# Tuning an antibody against ClpS

The target is ClpS, the ATP-dependent Clp protease adapter protein of *Legionella pneumophila*: MSRQNLEEIIQTGIADTELSTEISTAIKRPRKYKVLLLNDDYTPMDFVVEVLKHFFHLNEEVAIQVMLQVHFQGKGVCGVFTRDIAETKVALVNEYARMNQHPLLSSMEPE

The starting binder is an antibody Fv: VH: EVQLVQSGAEVKKPGASVKVSCKASGYTFTDHIMHWVRQAPGQGLEWIGYIDPSDGEATYARKFQGRVTMTADTSTSTVYMELSSLRSEDTAVYYCARPAVYSLVILHYWGQGTLVTVSS VL: DVQVTQSPSSLSASVGDRVTITCRSSQSLRIYRDFNGLSWYLHKPGKAPQLLIYEASKRASGVPDRFSGSGSGTDFTLTISSLQPEDFATYYCQQGYKNQYTFGQGTKVEIK

Co-folded model of the target and the binder:
Amino acid sequence: MSRQNLEEIIQTGIADTELSTEISTAIKRPRKYKVLLLNDDYTPMDFVVEVLKHFFHLNEEVAIQVMLQVHFQGKGVCGVFTRDIAETKVALVNEYARMNQHPLLSSMEPE
Amino acid sequence: EVQLVQSGAEVKKPGASVKVSCKASGYTFTDHIMHWVRQAPGQGLEWIGYIDPSDGEATYARKFQGRVTMTADTSTSTVYMELSSLRSEDTAVYYCARPAVYSLVILHYWGQGTLVTVSS
Amino acid sequence: DVQVTQSPSSLSASVGDRVTITCRSSQSLRIYRDFNGLSWYLHKPGKAPQLLIYEASKRASGVPDRFSGSGSGTDFTLTISSLQPEDFATYYCQQGYKNQYTFGQGTKVEIK
Repeated sequence: MSRQNLEEIIQTGIADTELSTEISTAIKRPRKYKVLLLNDDYTPMDFVVEVLKHFFHLNEEVAIQVMLQVHFQGKGVCGVFTRDIAETKVALVNEYARMNQHPLLSSMEPE
Repeated sequence: EVQLVQSGAEVKKPGASVKVSCKASGYTFTDHIMHWVRQAPGQGLEWIGYIDPSDGEATYARKFQGRVTMTADTSTSTVYMELSSLRSEDTAVYYCARPAVYSLVILHYWGQGTLVTVSS
Repeated sequence: DVQVTQSPSSLSASVGDRVTITCRSSQSLRIYRDFNGLSWYLHKPGKAPQLLIYEASKRASGVPDRFSGSGSGTDFTLTISSLQPEDFATYYCQQGYKNQYTFGQGTKVEIK
């Protein structure tokens, strides 16, 4: 249970949990999307942690663990969002990375 | 509660293959990688590899590269480890293990183990 | 590949003894800031391994406080401050550096 707190934080960070439940009984739930960061050999680890904290609101301990997942597995899930929010997060992260001259890439995929 | 339930014991001849299953429950299957670890009689623990069920990508220990294949079936929340060209030294208990949340290496959840015996 | 070597390979001890096991890595396991990719496990025959320590020094949930981990970089130590009957087992360190995850050869702690 306690070792699953980070999983719960990510899940509870998805907006509209109560609303989604009520809507899903009458109409289909809005499709959710995972937002990812993809590893490269050039983006500094500190920058990835900064991105995770600022754009995905992860605390530092969680952000470091997701960054390590990106570094070692090649990708990491930053959060799960509705399509519009996921698209916005991806765009903001990619723009921020390029403004700071890093090749870091964010993408999204259906949950 | 996270649970990992493995398939039953297997007896194989040298040169054959074995496929061990590990059924996961109590969490979102595609959110976490799954490791495989073995212990041969009288030997220490040995890491075999892991698979990411979200995309089916696997990473294998160098010793097993070319002989091991890991797959995941999201419809049944089950990972599989297949080891080919079996030798007597592959006789071992095989474990699946899942990391703690947001970890690659902190193996907190373990299956009960599957004994694979390779004998002529 | 990164190799980890435990010392001693075995030891005999009595209930109440303080036990120290070392793990030495061929390369630094310091991944980022104070994060070291080193864990300790307890394993008894017929049982699944049990996680004791992660990130070199953090105790896993439910693990008694007589177990402690220390070290950084290449040198790590597991200490059992007062052995209990249930602590007679084989202990393993494990490193998780660069997508290869290797265990030490193990340290068997036996009853005197």

The site is mostly helical. In the starting design, light Tyr32 lies against target Met45, Val49, Ile64 and Met67 and hydrogen-bonds to Asp46. Light Ile31, heavy Ile33 and heavy Leu104 together cover target Leu68, Gln69, Phe72 and Gln73, while salt bridges reach target Asp46, Glu60, Glu61 and Lys75.

Residues are numbered sequentially along each chain, not by an antibody scheme. All structures and changes in binding here come from computation, not measurement.

## 1. Heavy Y102L

Q: What does leucine do in place of heavy Tyr102, in CDR-H3?

A: Computed binding stays about level. The tyrosine rests on target Val62, Gln65 and Val66. With leucine the pose shifts, and its backbone hydrogen-bonds to that of target Met1. CDR-H1 picks up target Arg3 and Gln4, while light Phe35 leaves target Ile64. Gains and losses may cancel, and the starting sequence remains the working design.

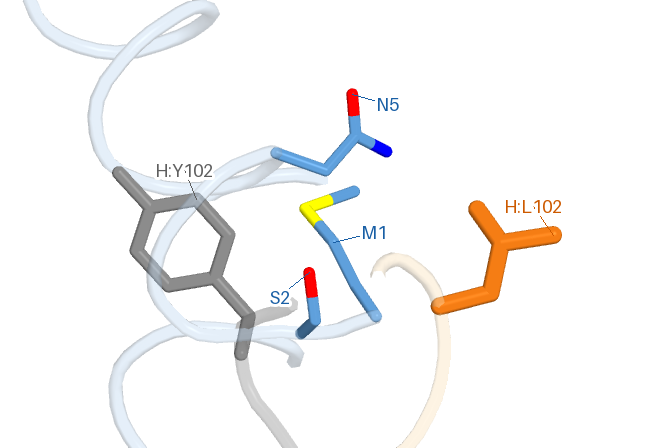
Heavy Y102L near target Met1, Ser2 and Asn5, with the old binder laid onto the new pose (old side chain gray, new one orange, target residues blue). In every panel, a dashed line is a polar contact in that particular model; the text follows the consensus of the predictions, so the two can differ.

## 2. Heavy Y102V

Q: And valine at the same position?

A: Computed binding goes up, and this mutant becomes the working design. Valine gives up the ring's packing and only grazes target Gln65. The pose shifts, and light Phe35 again leaves target Ile64. These lost contacts do not explain the gain.

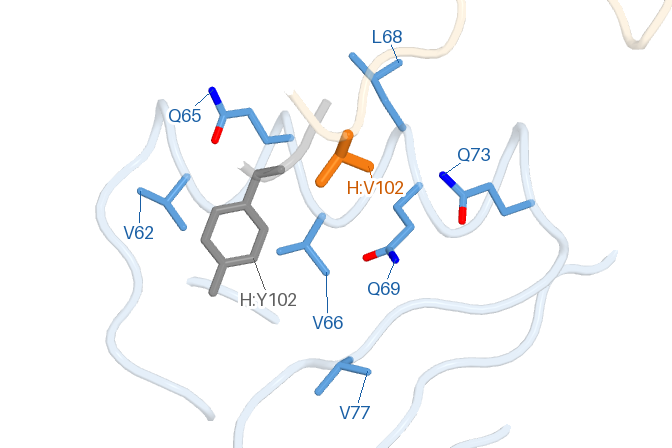
Heavy Y102V with target residues including Val62, Gln65 and Val66.

## 3. Light G96I

Q: What happens when light Gly96, in CDR-L3, becomes isoleucine?

A: The mutant is expected to be a slightly stronger binder, and is kept. Glycine hardly reaches target Phe72, whereas isoleucine packs against it. Covering an aromatic ring with a hydrophobic side chain probably supplies the benefit.

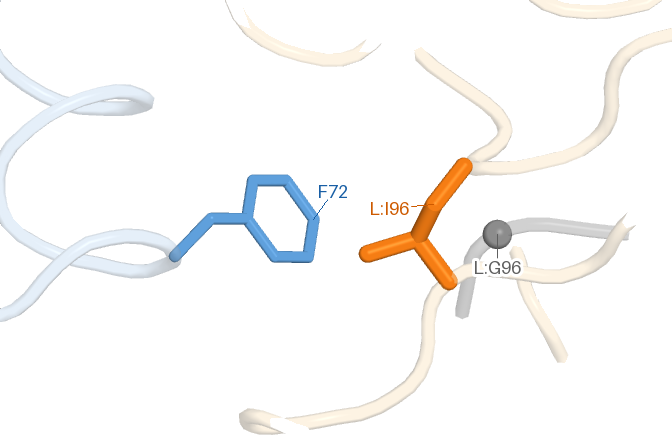
Light G96I beside target Phe72.

## 4. Heavy V102Y

Q: How does tyrosine fare back at heavy position 102?

A: Computed binding barely moves, so valine stays. In a shifted pose, tyrosine lies on target Val66. Heavy Asp52 and Asp55 lose their salt bridges to target Lys75, while CDR-H1 gains hydrogen bonds to target Gln73 and Lys75. Valine's earlier advantage seems to depend on context.

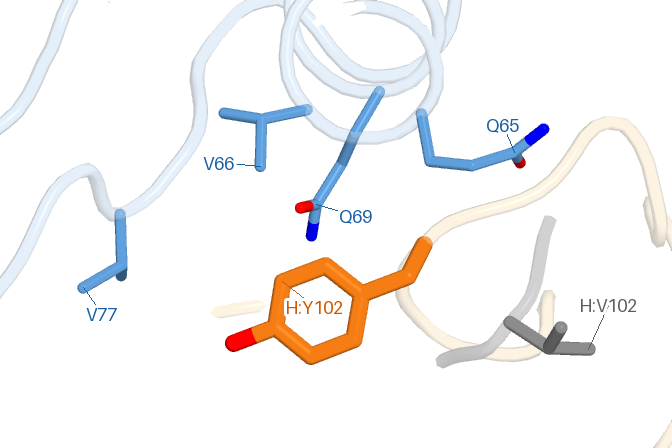
Heavy V102Y with target Gln65, Val66 and Gln69, the old binder overlaid on the new pose.

## 5. Heavy L104V + heavy V105L + light R33K + light K98R

Q: What comes of conservative swaps across CDR-H3, CDR-L1 and CDR-L3?

A: Computed binding goes up slightly, and all four carry forward. Heavy Val104 reaches target Leu68 and Gln73 as well as Gln69, which leucine already touched. The longer heavy Leu105 settles on target Phe72, which valine only brushed, as light Phe35 loses that ring. Heavy Ser54 gains a hydrogen bond to target Lys75.

Light Lys33 keeps arginine's salt bridge to target Glu60 but not the one to Asp46, and light position 98 still only skims target Phe72. Better CDR-H3 packing is a plausible cause, but no mutation is isolated.

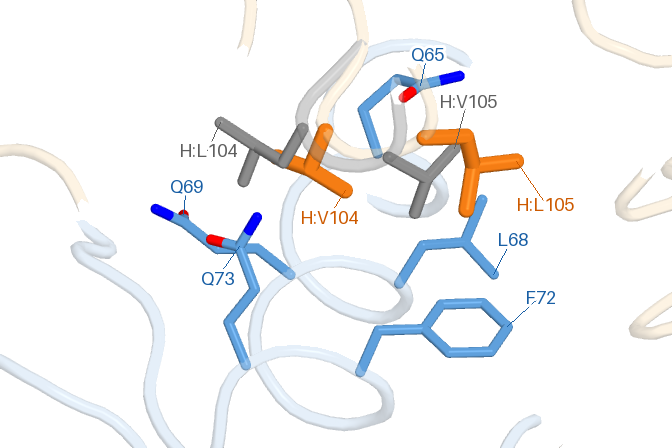
Heavy L104V + V105L with target Leu68, Gln69, Phe72 and Gln73, the old binder overlaid on the new pose.

## 6. Heavy D31S + heavy I33V

Q: What if two CDR-H1 side chains shrink?

A: Predicted binding is much the same, and neither mutation is kept. Serine gives up heavy Asp31's salt bridge to target Lys34, while valine sits on target Gln73 as isoleucine does. The bridge may be worth little, unless the mutations offset each other.

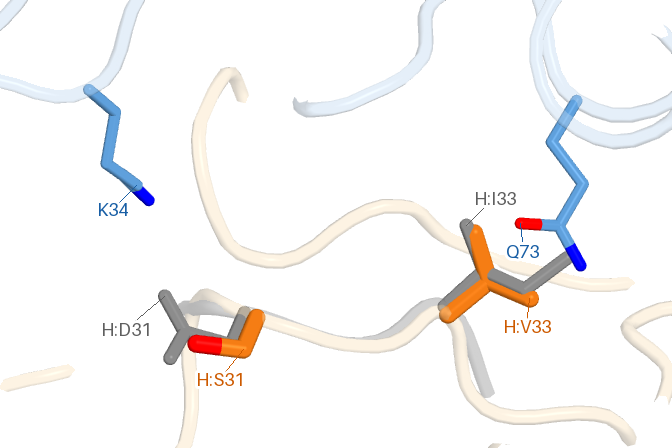
Heavy D31S + I33V with target Lys34 and Gln73.

## 7. Light I31V

Q: Does trimming light Ile31 to valine, in CDR-L1, matter?

A: Computed binding holds steady, and the working design is unchanged. Valine retains target Met45 and Phe72 and adds Leu68, and the heavy chain gains backbone hydrogen bonds to target Lys34 and Gln65. Either branched side chain appears to suit this hydrophobic patch.

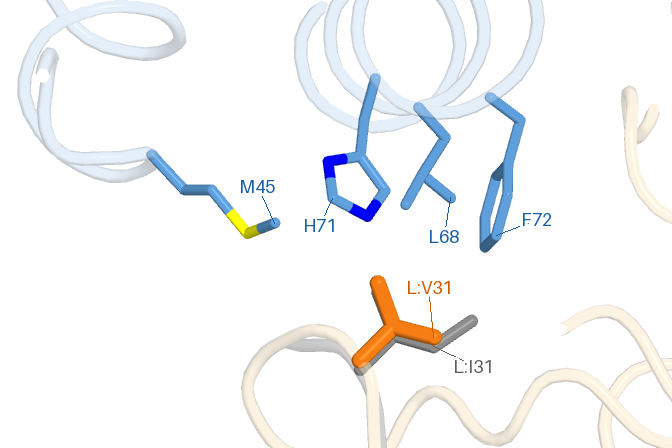
Light I31V among target Met45, Leu68, His71 and Phe72.

## 8. Light F35I

Q: What follows when isoleucine replaces light Phe35, also in CDR-L1?

A: This mutant is expected to be a stronger binder and takes over as the working design. Phenylalanine spans target Ile64 and Leu68, whereas isoleucine holds only Leu68. The pose shifts, and heavy Val104 gains a backbone hydrogen bond to target Gln65. Shedding the bulky ring may let the antibody seat more comfortably.

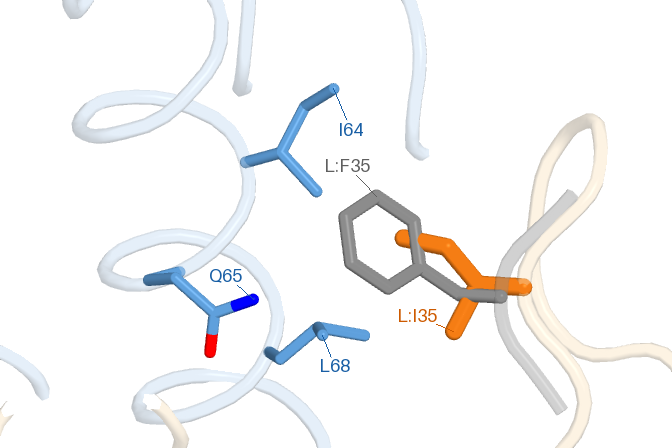
Light F35I with target Ile64, Gln65 and Leu68.

## 9. Heavy I106G

Q: What if heavy Ile106, in CDR-H3, loses its side chain?

A: Computed binding edges up, so glycine is kept. Neither residue touches the target consistently. Nearby, heavy Val104 trades its backbone hydrogen bond to target Gln65 for packing on Gln73. The effect is presumably indirect, perhaps through glycine's freer backbone.

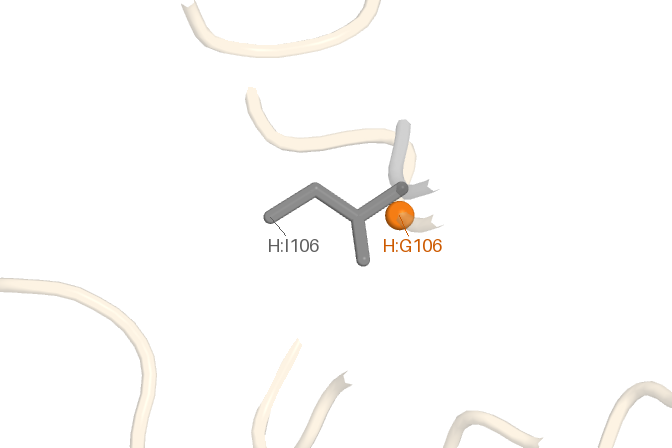
Heavy I106G, with no target residue near enough to draw.

## 10. Heavy D55Y + heavy S103G

Q: How do a tyrosine in CDR-H2 and a glycine in CDR-H3 fare together?

A: Computed binding goes down sharply, and the mutant is dropped. Heavy Asp55's salt bridge to target Lys75 gives way to tyrosine resting on target Gly74. Heavy Ser103's hydrogen bond to target Gln65 gives way to glancing contacts.

Heavy Tyr50 and Ser54 also lose hydrogen bonds, to the target's Phe72 backbone and Lys75 respectively, and heavy Val104 leaves target Leu68. New contacts with target Gln69 and Gln73 apparently cannot replace so much polar pairing, though neither mutation can be blamed alone.

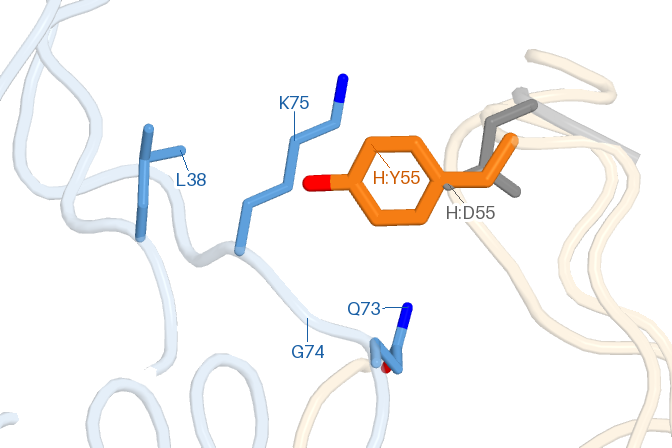
Heavy D55Y with target Gln73, Gly74 and Lys75, the old binder overlaid on the new pose.

## 11. Light I35A

Q: What does alanine do at light position 35?

A: A slightly weaker binder is expected, so isoleucine stays. Alanine scarcely reaches target Leu68. Heavy Tyr50 loses its hydrogen bond and heavy Asp55 its salt bridge, and although CDR-H1 gains backbone hydrogen bonds, its Asp31 nears the like-charged target Glu109. Of the three residues tried here, the mid-sized one seems to fit best.

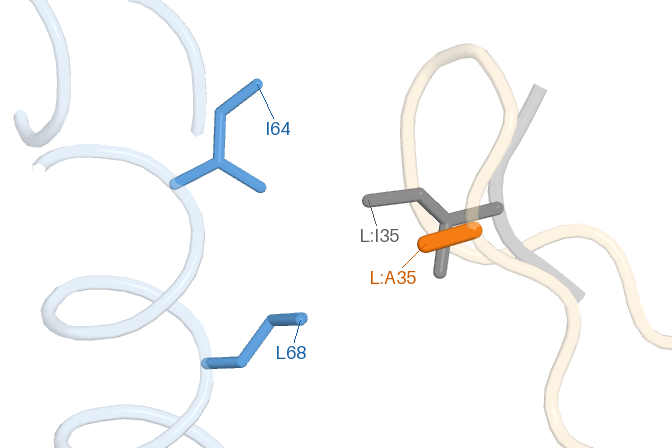
Light I35A with target Ile64 and Leu68.

## 12. Heavy V102D

Q: How does a negative charge behave at heavy position 102?

A: Computed binding is essentially unchanged, and valine remains. Aspartate, like valine, only brushes target Gln65, so its charge probably stays exposed to water.

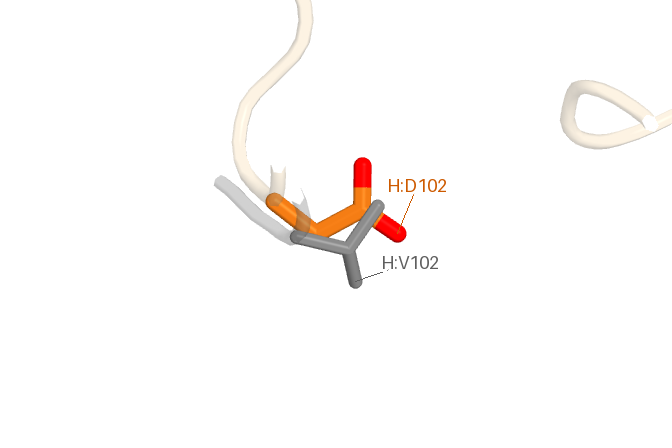
Heavy V102D, with no target residue close enough to show.

## 13. Heavy V102F

Q: And phenylalanine there?

A: Predicted binding is again about the same, leaving valine in place. The ring makes only marginal contact with target Gln65. Heavy Ile33 gains a backbone hydrogen bond to target Gln73, which may offset the loss of heavy Asp55's salt bridge.

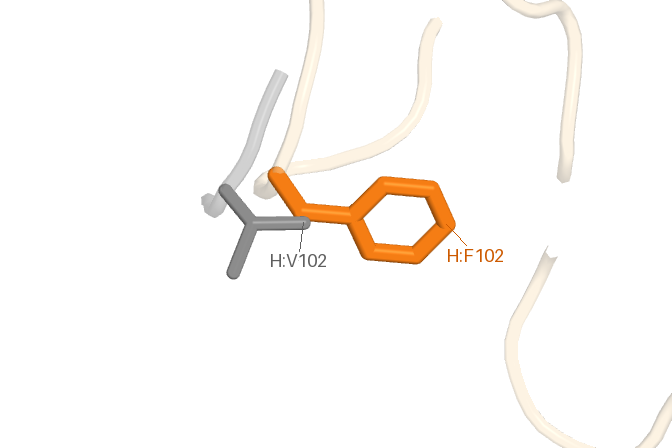
Heavy V102F, with no target residue within drawing range.

## 14. Heavy I33V + light I31V

Q: What happens when these two isoleucines become valine together?

A: Computed binding goes up, and both mutations are kept. Heavy Val33 still rests on target Gln73, and light Val31 on target Met45 and Phe72, so the contacts offer no explanation. Earlier, light I31V alone and heavy I33V alongside D31S make no clear difference. The gain may depend on the pairing or on mutations adopted since.

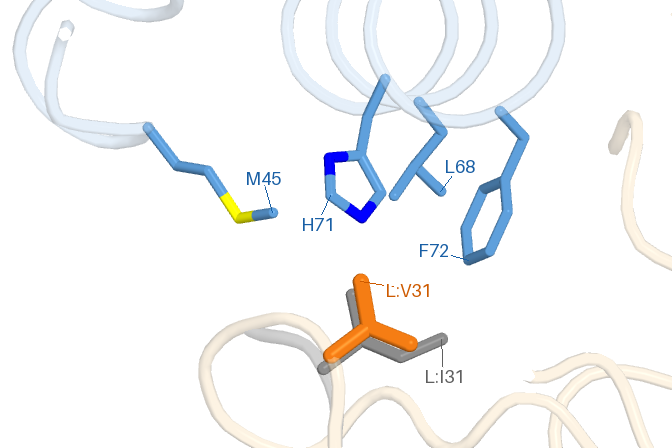
Light I31V with target Met45, Leu68, His71 and Phe72.

## The final design

The best design overall is: VH: EVQLVQSGAEVKKPGASVKVSCKASGYTFTDHVMHWVRQAPGQGLEWIGYIDPSDGEATYARKFQGRVTMTADTSTSTVYMELSSLRSEDTAVYYCARPAVVSVLGLHYWGQGTLVTVSS VL: DVQVTQSPSSLSASVGDRVTITCRSSQSLRVYKDINGLSWYLHKPGKAPQLLIYEASKRASGVPDRFSGSGSGTDFTLTISSLQPEDFATYYCQQIYRNQYTFGQGTKVEIK

It carries heavy I33V + Y102V + L104V + V105L + I106G and light I31V + R33K + F35I + G96I + K98R. It is expected to be a far stronger binder than the start, and its interface is modelled with confidence.

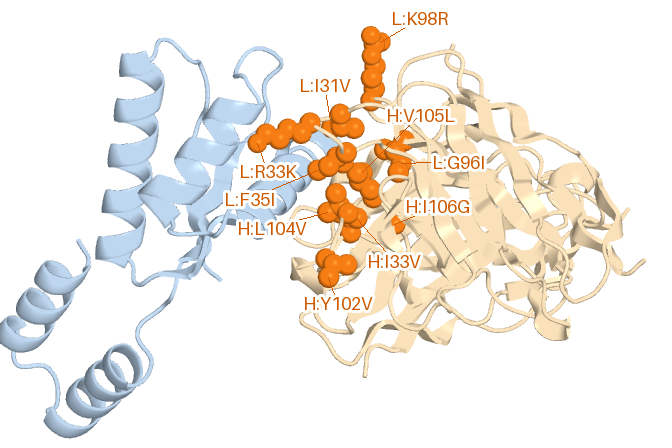
The final complex, with the target pale blue, the binder pale orange and side chains that differ from the start as orange spheres.

## What ClpS wants from a binder

The predictions favor aliphatic side chains over the target's helical face. Light Val31, light Ile96 and heavy Leu105 gather on target Phe72, light Ile35 and heavy Val104 cover target Leu68, and heavy Val33 meets target Gln73. Light Tyr32 keeps its broad packing and its hydrogen bond to target Asp46, though no substitute is tested.

Around this core, the favored design pairs charges: heavy Asp31 with target Lys34, heavy Asp55 with target Lys75, and light Lys33 with target Glu60. Heavy Tyr50, heavy Ser54 and light Glu55 add hydrogen bonds. Heavy position 102 tolerates varied chemistry, and glycine is slightly preferred to isoleucine at heavy position 106.

The predictions argue against phenylalanine or alanine at light position 35, and most strongly against replacing heavy Asp55 and Ser103 together with tyrosine and glycine. Other mutants lose the Asp55 bridge at no clear computed cost, so the wider polar network appears to matter more than that one bond.